Client: What is the target, and where does the binder sit?

Consultant: It is 2-amino-4-hydroxy-6-hydroxymethyldihydropteridine pyrophosphokinase, a folate biosynthesis enzyme from Bacteroidales. A 74-residue helical minibinder lies against two of its helices and an adjoining loop. Every structure and binding effect here is computed, not measured.

Client: These are the sequences.

Target: MHNVFIAFGTNMGNRRRMIEYALILCSDLIGKVVALSEIRASMPVGYDSDHEYLNGVFHLETRLEPEDILARCMAIERELGRVRTPGAGYEDRPIDLDILFYDDAIISKDNLVIPHPRMHERRFVIEPMNDLAPDFVHPTLKKSMKQLLDELNAN

Starting binder: MKKLKNIKFSKEEIIILELAVELKAAPGKEGLKTIKRIAKRYSKEIAENVDYIKENATEEDLKEIFEALEKQRQ

In silico complex, binder last:
Amino acid sequence: MHNVFIAFGTNMGNRRRMIEYALILCSDLIGKVVALSEIRASMPVGYDSDHEYLNGVFHLETRLEPEDILARCMAIERELGRVRTPGAGYEDRPIDLDILFYDDAIISKDNLVIPHPRMHERRFVIEPMNDLAPDFVHPTLKKSMKQLLDELNAN
Amino acid sequence: MKKLKNIKFSKEEIIILELAVELKAAPGKEGLKTIKRIAKRYSKEIAENVDYIKENATEEDLKEIFEALEKQRQ
């Protein structure tokens, strides 16, 4: 069994319901949901006036390899894209799912980078990670989630 | 099946049934296969309700079912 942390973000339609749908699908397609962070509102950096995000992190236990998890995240995003208003915004995704960590692995492939790049710069990722695992050490940066949050708060 | 509206469901059952309604209303059929698999693992009753939504529900039925499920979330 492996520990995986998946960040979610949603900014269209019924955002809470979309998170609930994503949780159900992840529990079937990826693995056992261990915990869900607090869900927080955020505004995207330098972008659109009215589209507030709800963000958080799922902690799952899985037997899947990272490439399989990525494929299933993409499938879930695609399925939930079909739930939105029929015939409009066909390629828009109402939820984004990003793999943050897979145990302490360091993976760098064309379409799969773990730990997720720039996650340490994003308050909407680091705060949820502190809800779930403040003592978890980022395998490249060698800093805990708490240390990363302290750095964000100092800047 | 209009009696579906009178059954009390848990929060998770409501989420599964609402997703089934929304996937039925959406283009494509792949989501219905996934939600049926989830429903079968959850209970026989939920699986039968998903089958009803998939095979028999009209657009008006879908609206009524979704509204009834939302009322249970109060």

What holds them together?

Consultant: In the model, I15, I16 and L19 on binder helix 2 cover the target's Y21, I24 and L25, while I38 on helix 3 meets target I24 and D28. Salt bridges link the binder to target R17, E20 and D28. This design is the first incumbent, the best so far, on which each variant is built and against which it is judged.

Client: What does E18D in binder helix 2 do?

Consultant: It is predicted to weaken binding. The shorter acid keeps the salt bridge to target R17 and adds a hydrogen bond to target Y21. However, binder E22 loses its own bond to Y21, and binder F66 leaves R17. Shortening the side chain may unsettle its neighbors.

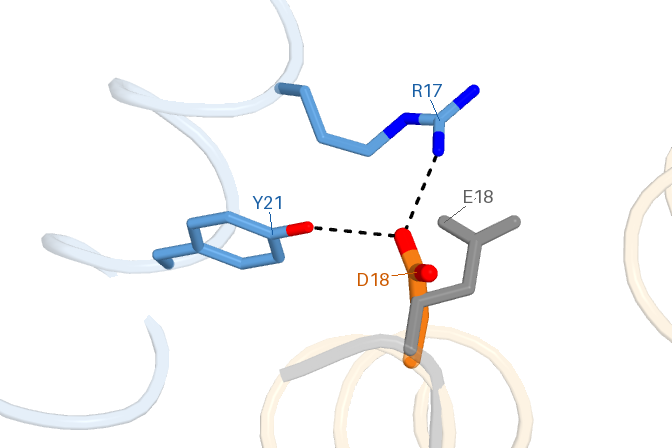
E18D beside target R17 and Y21, with the old side chain gray, the new one orange and target residues blue. These views use one predicted model apiece and draw its polar contacts as dashes; the discussion ignores those that don't recur across predictions.

Client: And L19A+E22K, in the same helix?

Consultant: The calculation strongly disfavors it and finds no reliable pose. L19 lies against target Y21 and L25, and E22 hydrogen-bonds to Y21. Alanine offers less hydrophobic surface and lysine reverses a charge, so either could be responsible.

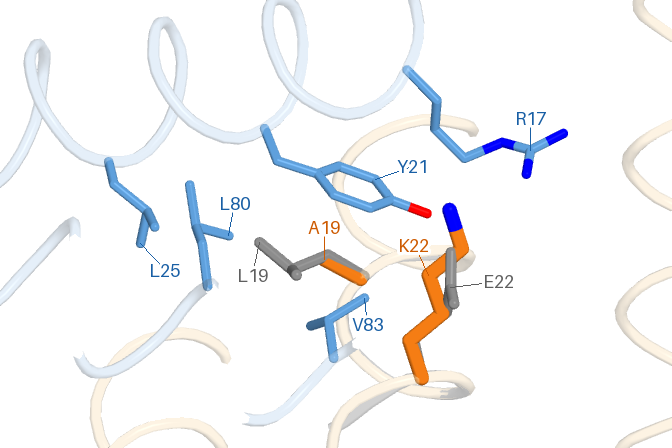
L19A+E22K laid onto the earlier pose, with target R17, Y21, L25, L80 and V83.

Client: What about E30I+R41E in helix 3?

Consultant: That is predicted to destabilize the complex. Where E30 hardly reaches the target, isoleucine contacts its L29, I76 and E79. But R41's salt bridge to target D28 gives way to two acids side by side. Repulsion plausibly outweighs the new packing, though neither change is isolated.

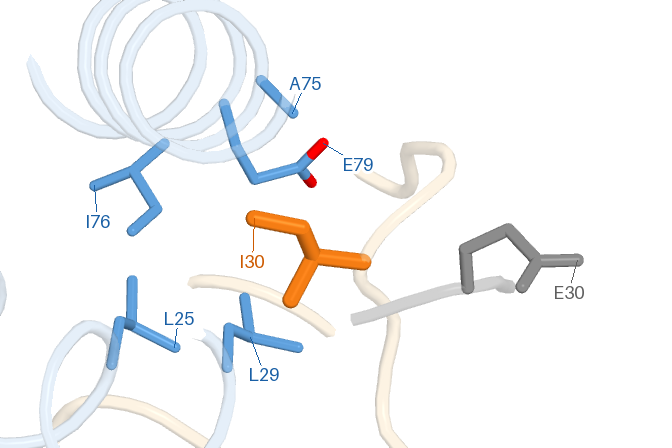
E30I with the old binder laid onto the new pose, near target L29, I76 and E79.

Client: How does E18V fare?

Consultant: Predicted binding weakens sharply, and the binder's placement becomes uncertain. Valine cannot replace glutamate's salt bridge to target R17, and its branched shape suits a helix less well. Both may matter.

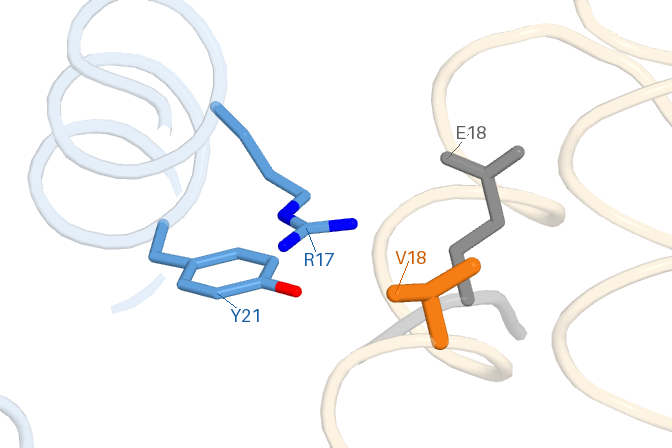
E18V near target R17 and Y21.

Client: And E18R?

Consultant: It is disfavored by the calculation. Arginine forms a salt bridge with target E20 and a hydrogen bond with Y21, but puts positive charge beside R17, glutamate's former partner. Together, these variants suggest that position 18 needs both glutamate's charge and its reach.

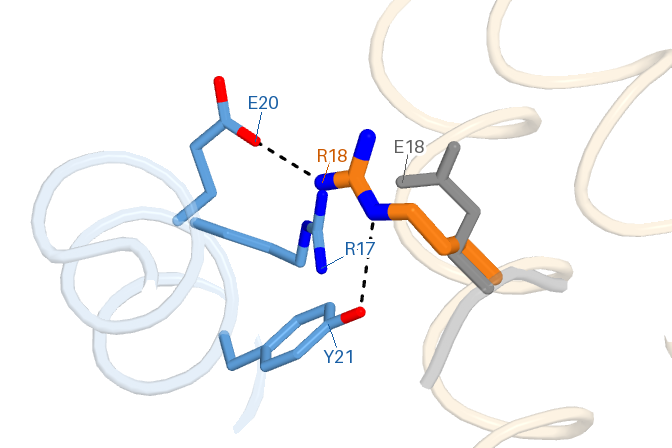
E18R among target R17, E20 and Y21.

Client: What happens with T34L in helix 3?

Consultant: It is predicted to strengthen binding and becomes the incumbent. Threonine only grazes target L25 and D28, whereas leucine rests against L25 and L29. A longer, nonpolar side chain probably buries hydrophobic surface that threonine leaves poorly covered.

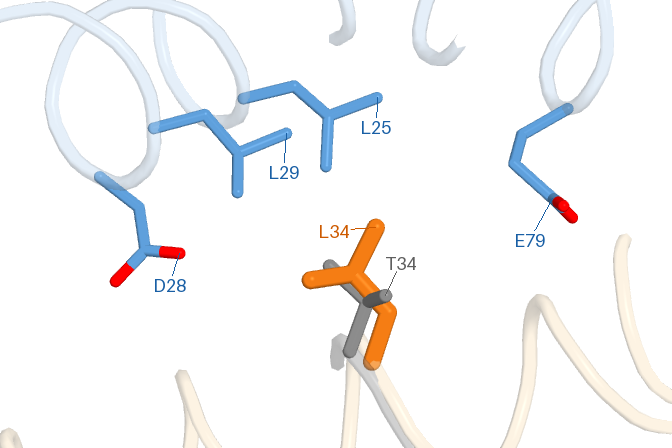
T34L with target L25, D28, L29 and E79.

Client: With L34 in place, what of L19Y+A26D in helix 2?

Consultant: The complex is predicted to be much less stable. Tyrosine keeps leucine's contacts and reaches target L80, but aspartate scarcely meets target R82, which alanine rests on. Binder E18 loses target R17 and Y21, although binder E22 picks up R17, and binder L34 leaves target L29. The ring may shift the helix, but A26D could share the blame.

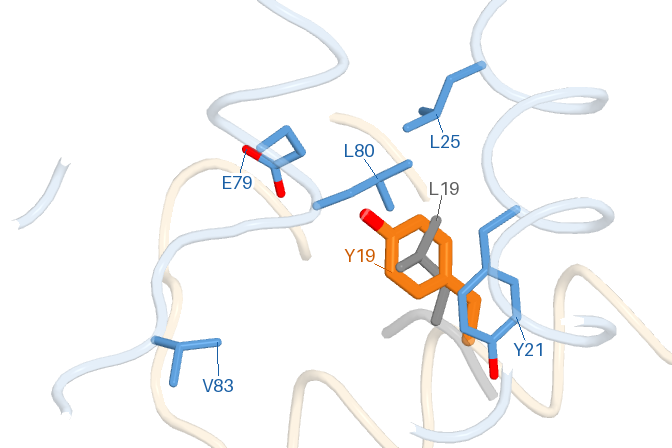
L19Y near target Y21, L25, L80 and V83.

Client: And I16L+E22F, also in helix 2?

Consultant: The calculation disfavors it heavily. Leucine sits more closely on target I24, and phenylalanine keeps glutamate's packing against target Y21 and V83 but cannot make its hydrogen bond to Y21. Losing that polar group may be costly, though hydrogen bonds appear elsewhere and the two changes cannot be separated.

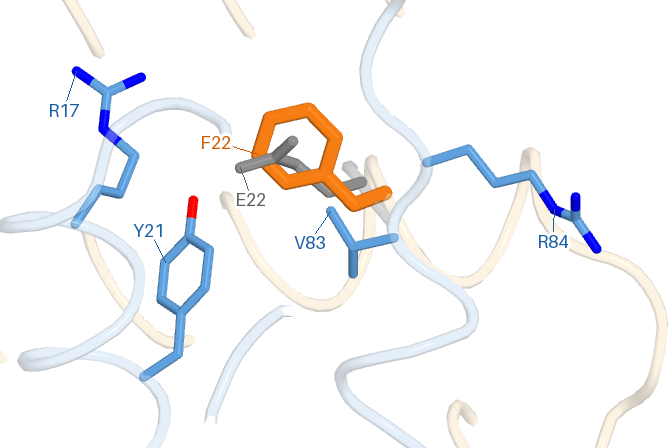
E22F beside target R17, Y21, V83 and R84.

Client: What does E12K do, early in that helix?

Consultant: Predicted binding is essentially unchanged, so the incumbent stays. Either side chain leans on target I24, presumably through its carbon stem, which would explain why charge matters little.

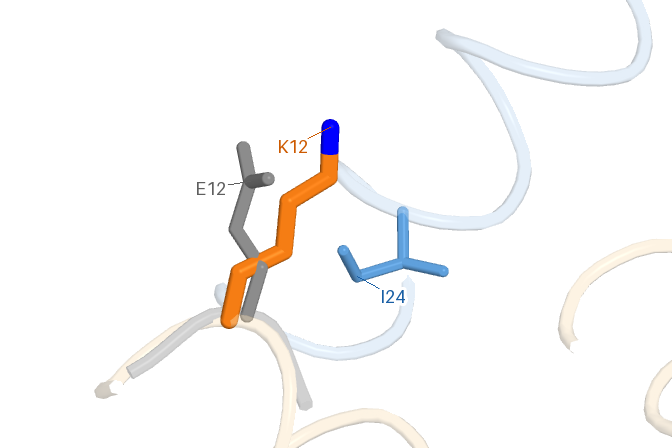
E12K next to target I24.

Client: How about I15H, a turn further along?

Consultant: It is predicted to weaken binding greatly, with no dependable pose. Isoleucine nestles among target E20, Y21 and I24. A flat, polar histidine probably fits that largely nonpolar space badly.

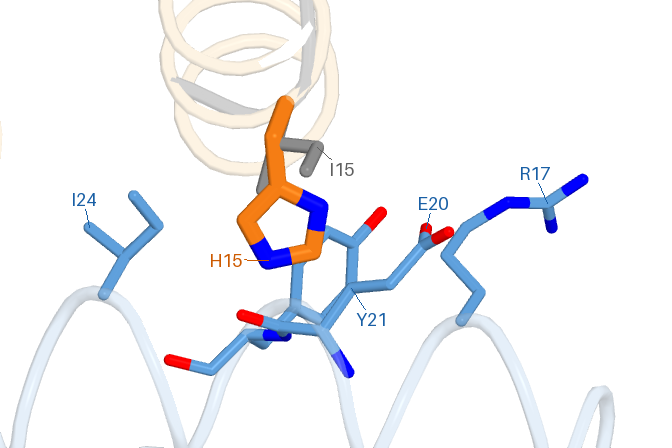
I15H laid onto the earlier pose, with target R17, E20, Y21 and I24.

Client: And I38E in helix 3?

Consultant: This is strongly disfavored, and the model cannot place the binder with confidence. I38 covers target I24 and D28. Glutamate would bring charge against a hydrophobic side chain and another acid, likely a double penalty.

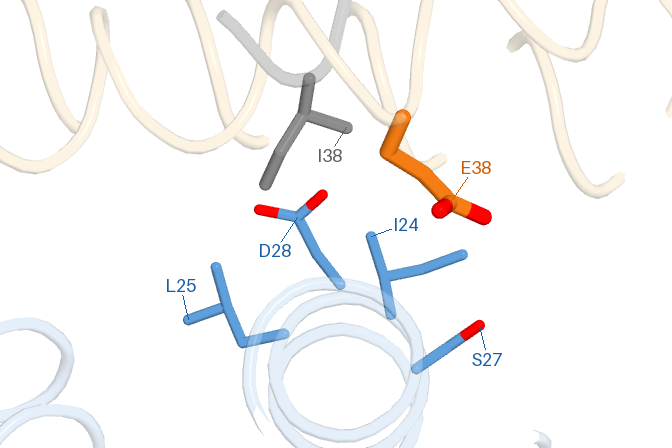
I38E near target I24, L25, S27 and D28.

Client: What about L19F+R41M?

Consultant: The pair is predicted to destabilize the complex. Phenylalanine adds a contact with target L80, yet binder I15 slips off target I24 and binder E18 off Y21. Methionine gives up arginine's salt bridge to target D28. Crowding, the missing charge or both could explain it.

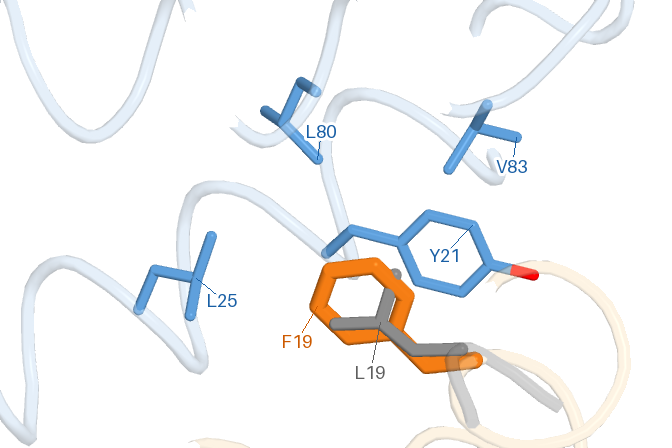
L19F with target Y21, L25, L80 and V83.

Client: And R41L+E70D, in helices 3 and 5?

Consultant: Binding is expected to weaken. Aspartate preserves glutamate's salt bridge to target R17, while leucine loses the one to target D28 and finds no lasting contact. Every variant replacing R41 is disfavored, suggesting that its bridge matters, though each carries a second change.

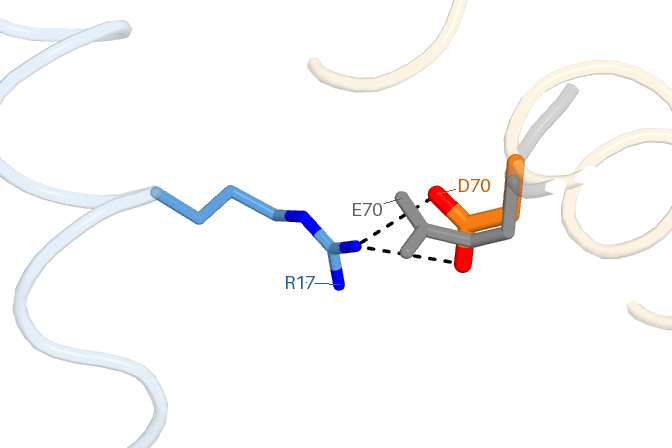
E70D beside target R17.

Client: How does Y42N in helix 3 compare?

Consultant: The calculation rates it about level, and it is not kept. Tyrosine just brushes target I24 and asparagine has no consistent contact, so there seems little to lose.

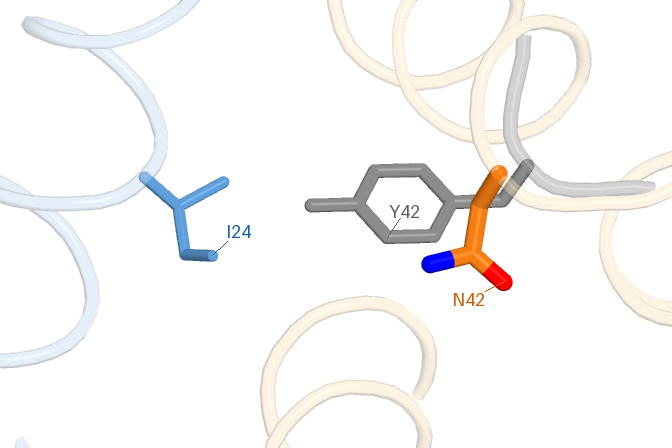
Y42N near target I24.

Client: What does E22W+I38K do?

Consultant: It is predicted to destabilize the complex severely, leaving the pose in doubt. Tryptophan replaces the acid bonded to target Y21 with a bulky ring, and lysine brings charge to the packing site on target I24. Either might be enough.

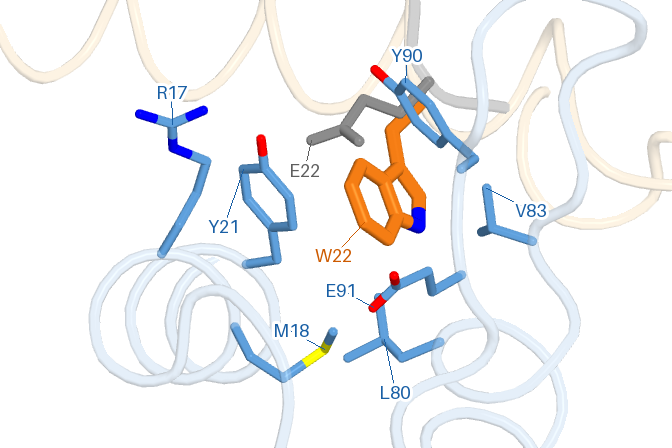
E22W with target residues including R17, Y21, V83 and Y90.

Client: And E18F+E30R?

Consultant: Predicted binding is far weaker, again without a trustworthy pose. Phenylalanine cannot form E18's salt bridge to target R17, while E30 only skims target E79 and R82. The valine result makes position 18 the likelier cause, but E30R is untested alone.

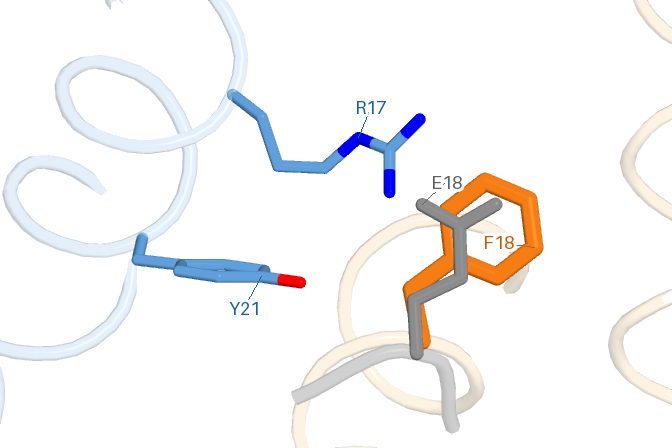
E18F near target R17 and Y21.

Client: What about A26G+P27G, where helix 2 runs into a loop?

Consultant: The calculation favors it, making it the incumbent. G26 gives up most of alanine's packing on target R82, but G27 forms a backbone hydrogen bond to R82, which proline only grazes. Binder V21 now meets target P86, and binder E22 bonds backbone to backbone with target R84. Glycine's flexibility may let the binder settle against the target's loop, though neither change earns the credit alone.

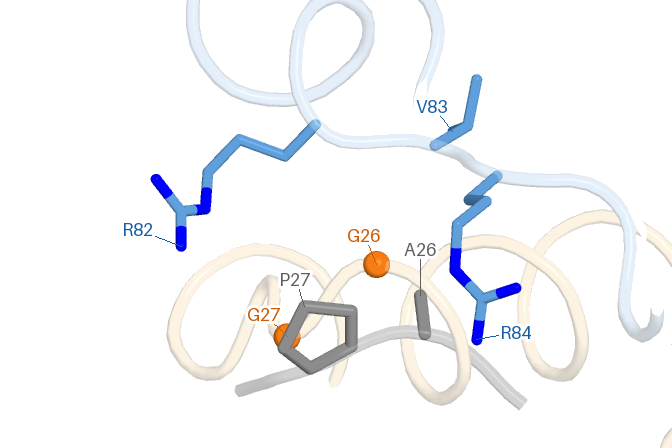
A26G+P27G beside target R82, V83 and R84.

Client: Which design comes out best overall?

Consultant: The one carrying A26G+P27G+T34L. It is predicted to bind much more strongly than the starting design, with a confidently modelled interface.

Final binder: MKKLKNIKFSKEEIIILELAVELKAGGGKEGLKLIKRIAKRYSKEIAENVDYIKENATEEDLKEIFEALEKQRQ

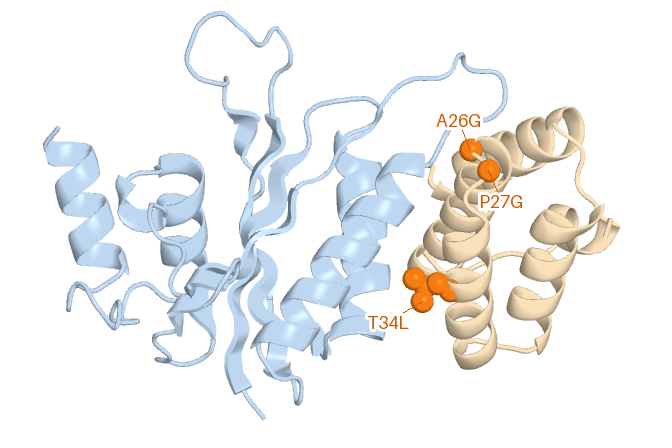
The final complex, with the target pale blue, the binder pale orange and side chains that differ from the start as orange spheres.

Client: So what does this target want from a binder?

Consultant: The predictions favor nonpolar, aliphatic side chains at binder positions 15, 19, 34 and 38, covering target Y21, I24, L25 and L29. Around them they favor glutamate at 18 for target R17, and probably arginine at 41 for target D28. Glutamate at 22 also looks worth keeping, since in the final model it engages target R17, Y21, T85 and R93. Glycines together at 26 and 27 suit the approach to the target's loop, while 12 and 42 tolerate the changes tried.

The predictions argue against histidine at 15, charge at 38 and like charges facing target R17 or D28. Aromatic rings at 19 or 22 also look unpromising, although that evidence comes only from paired changes.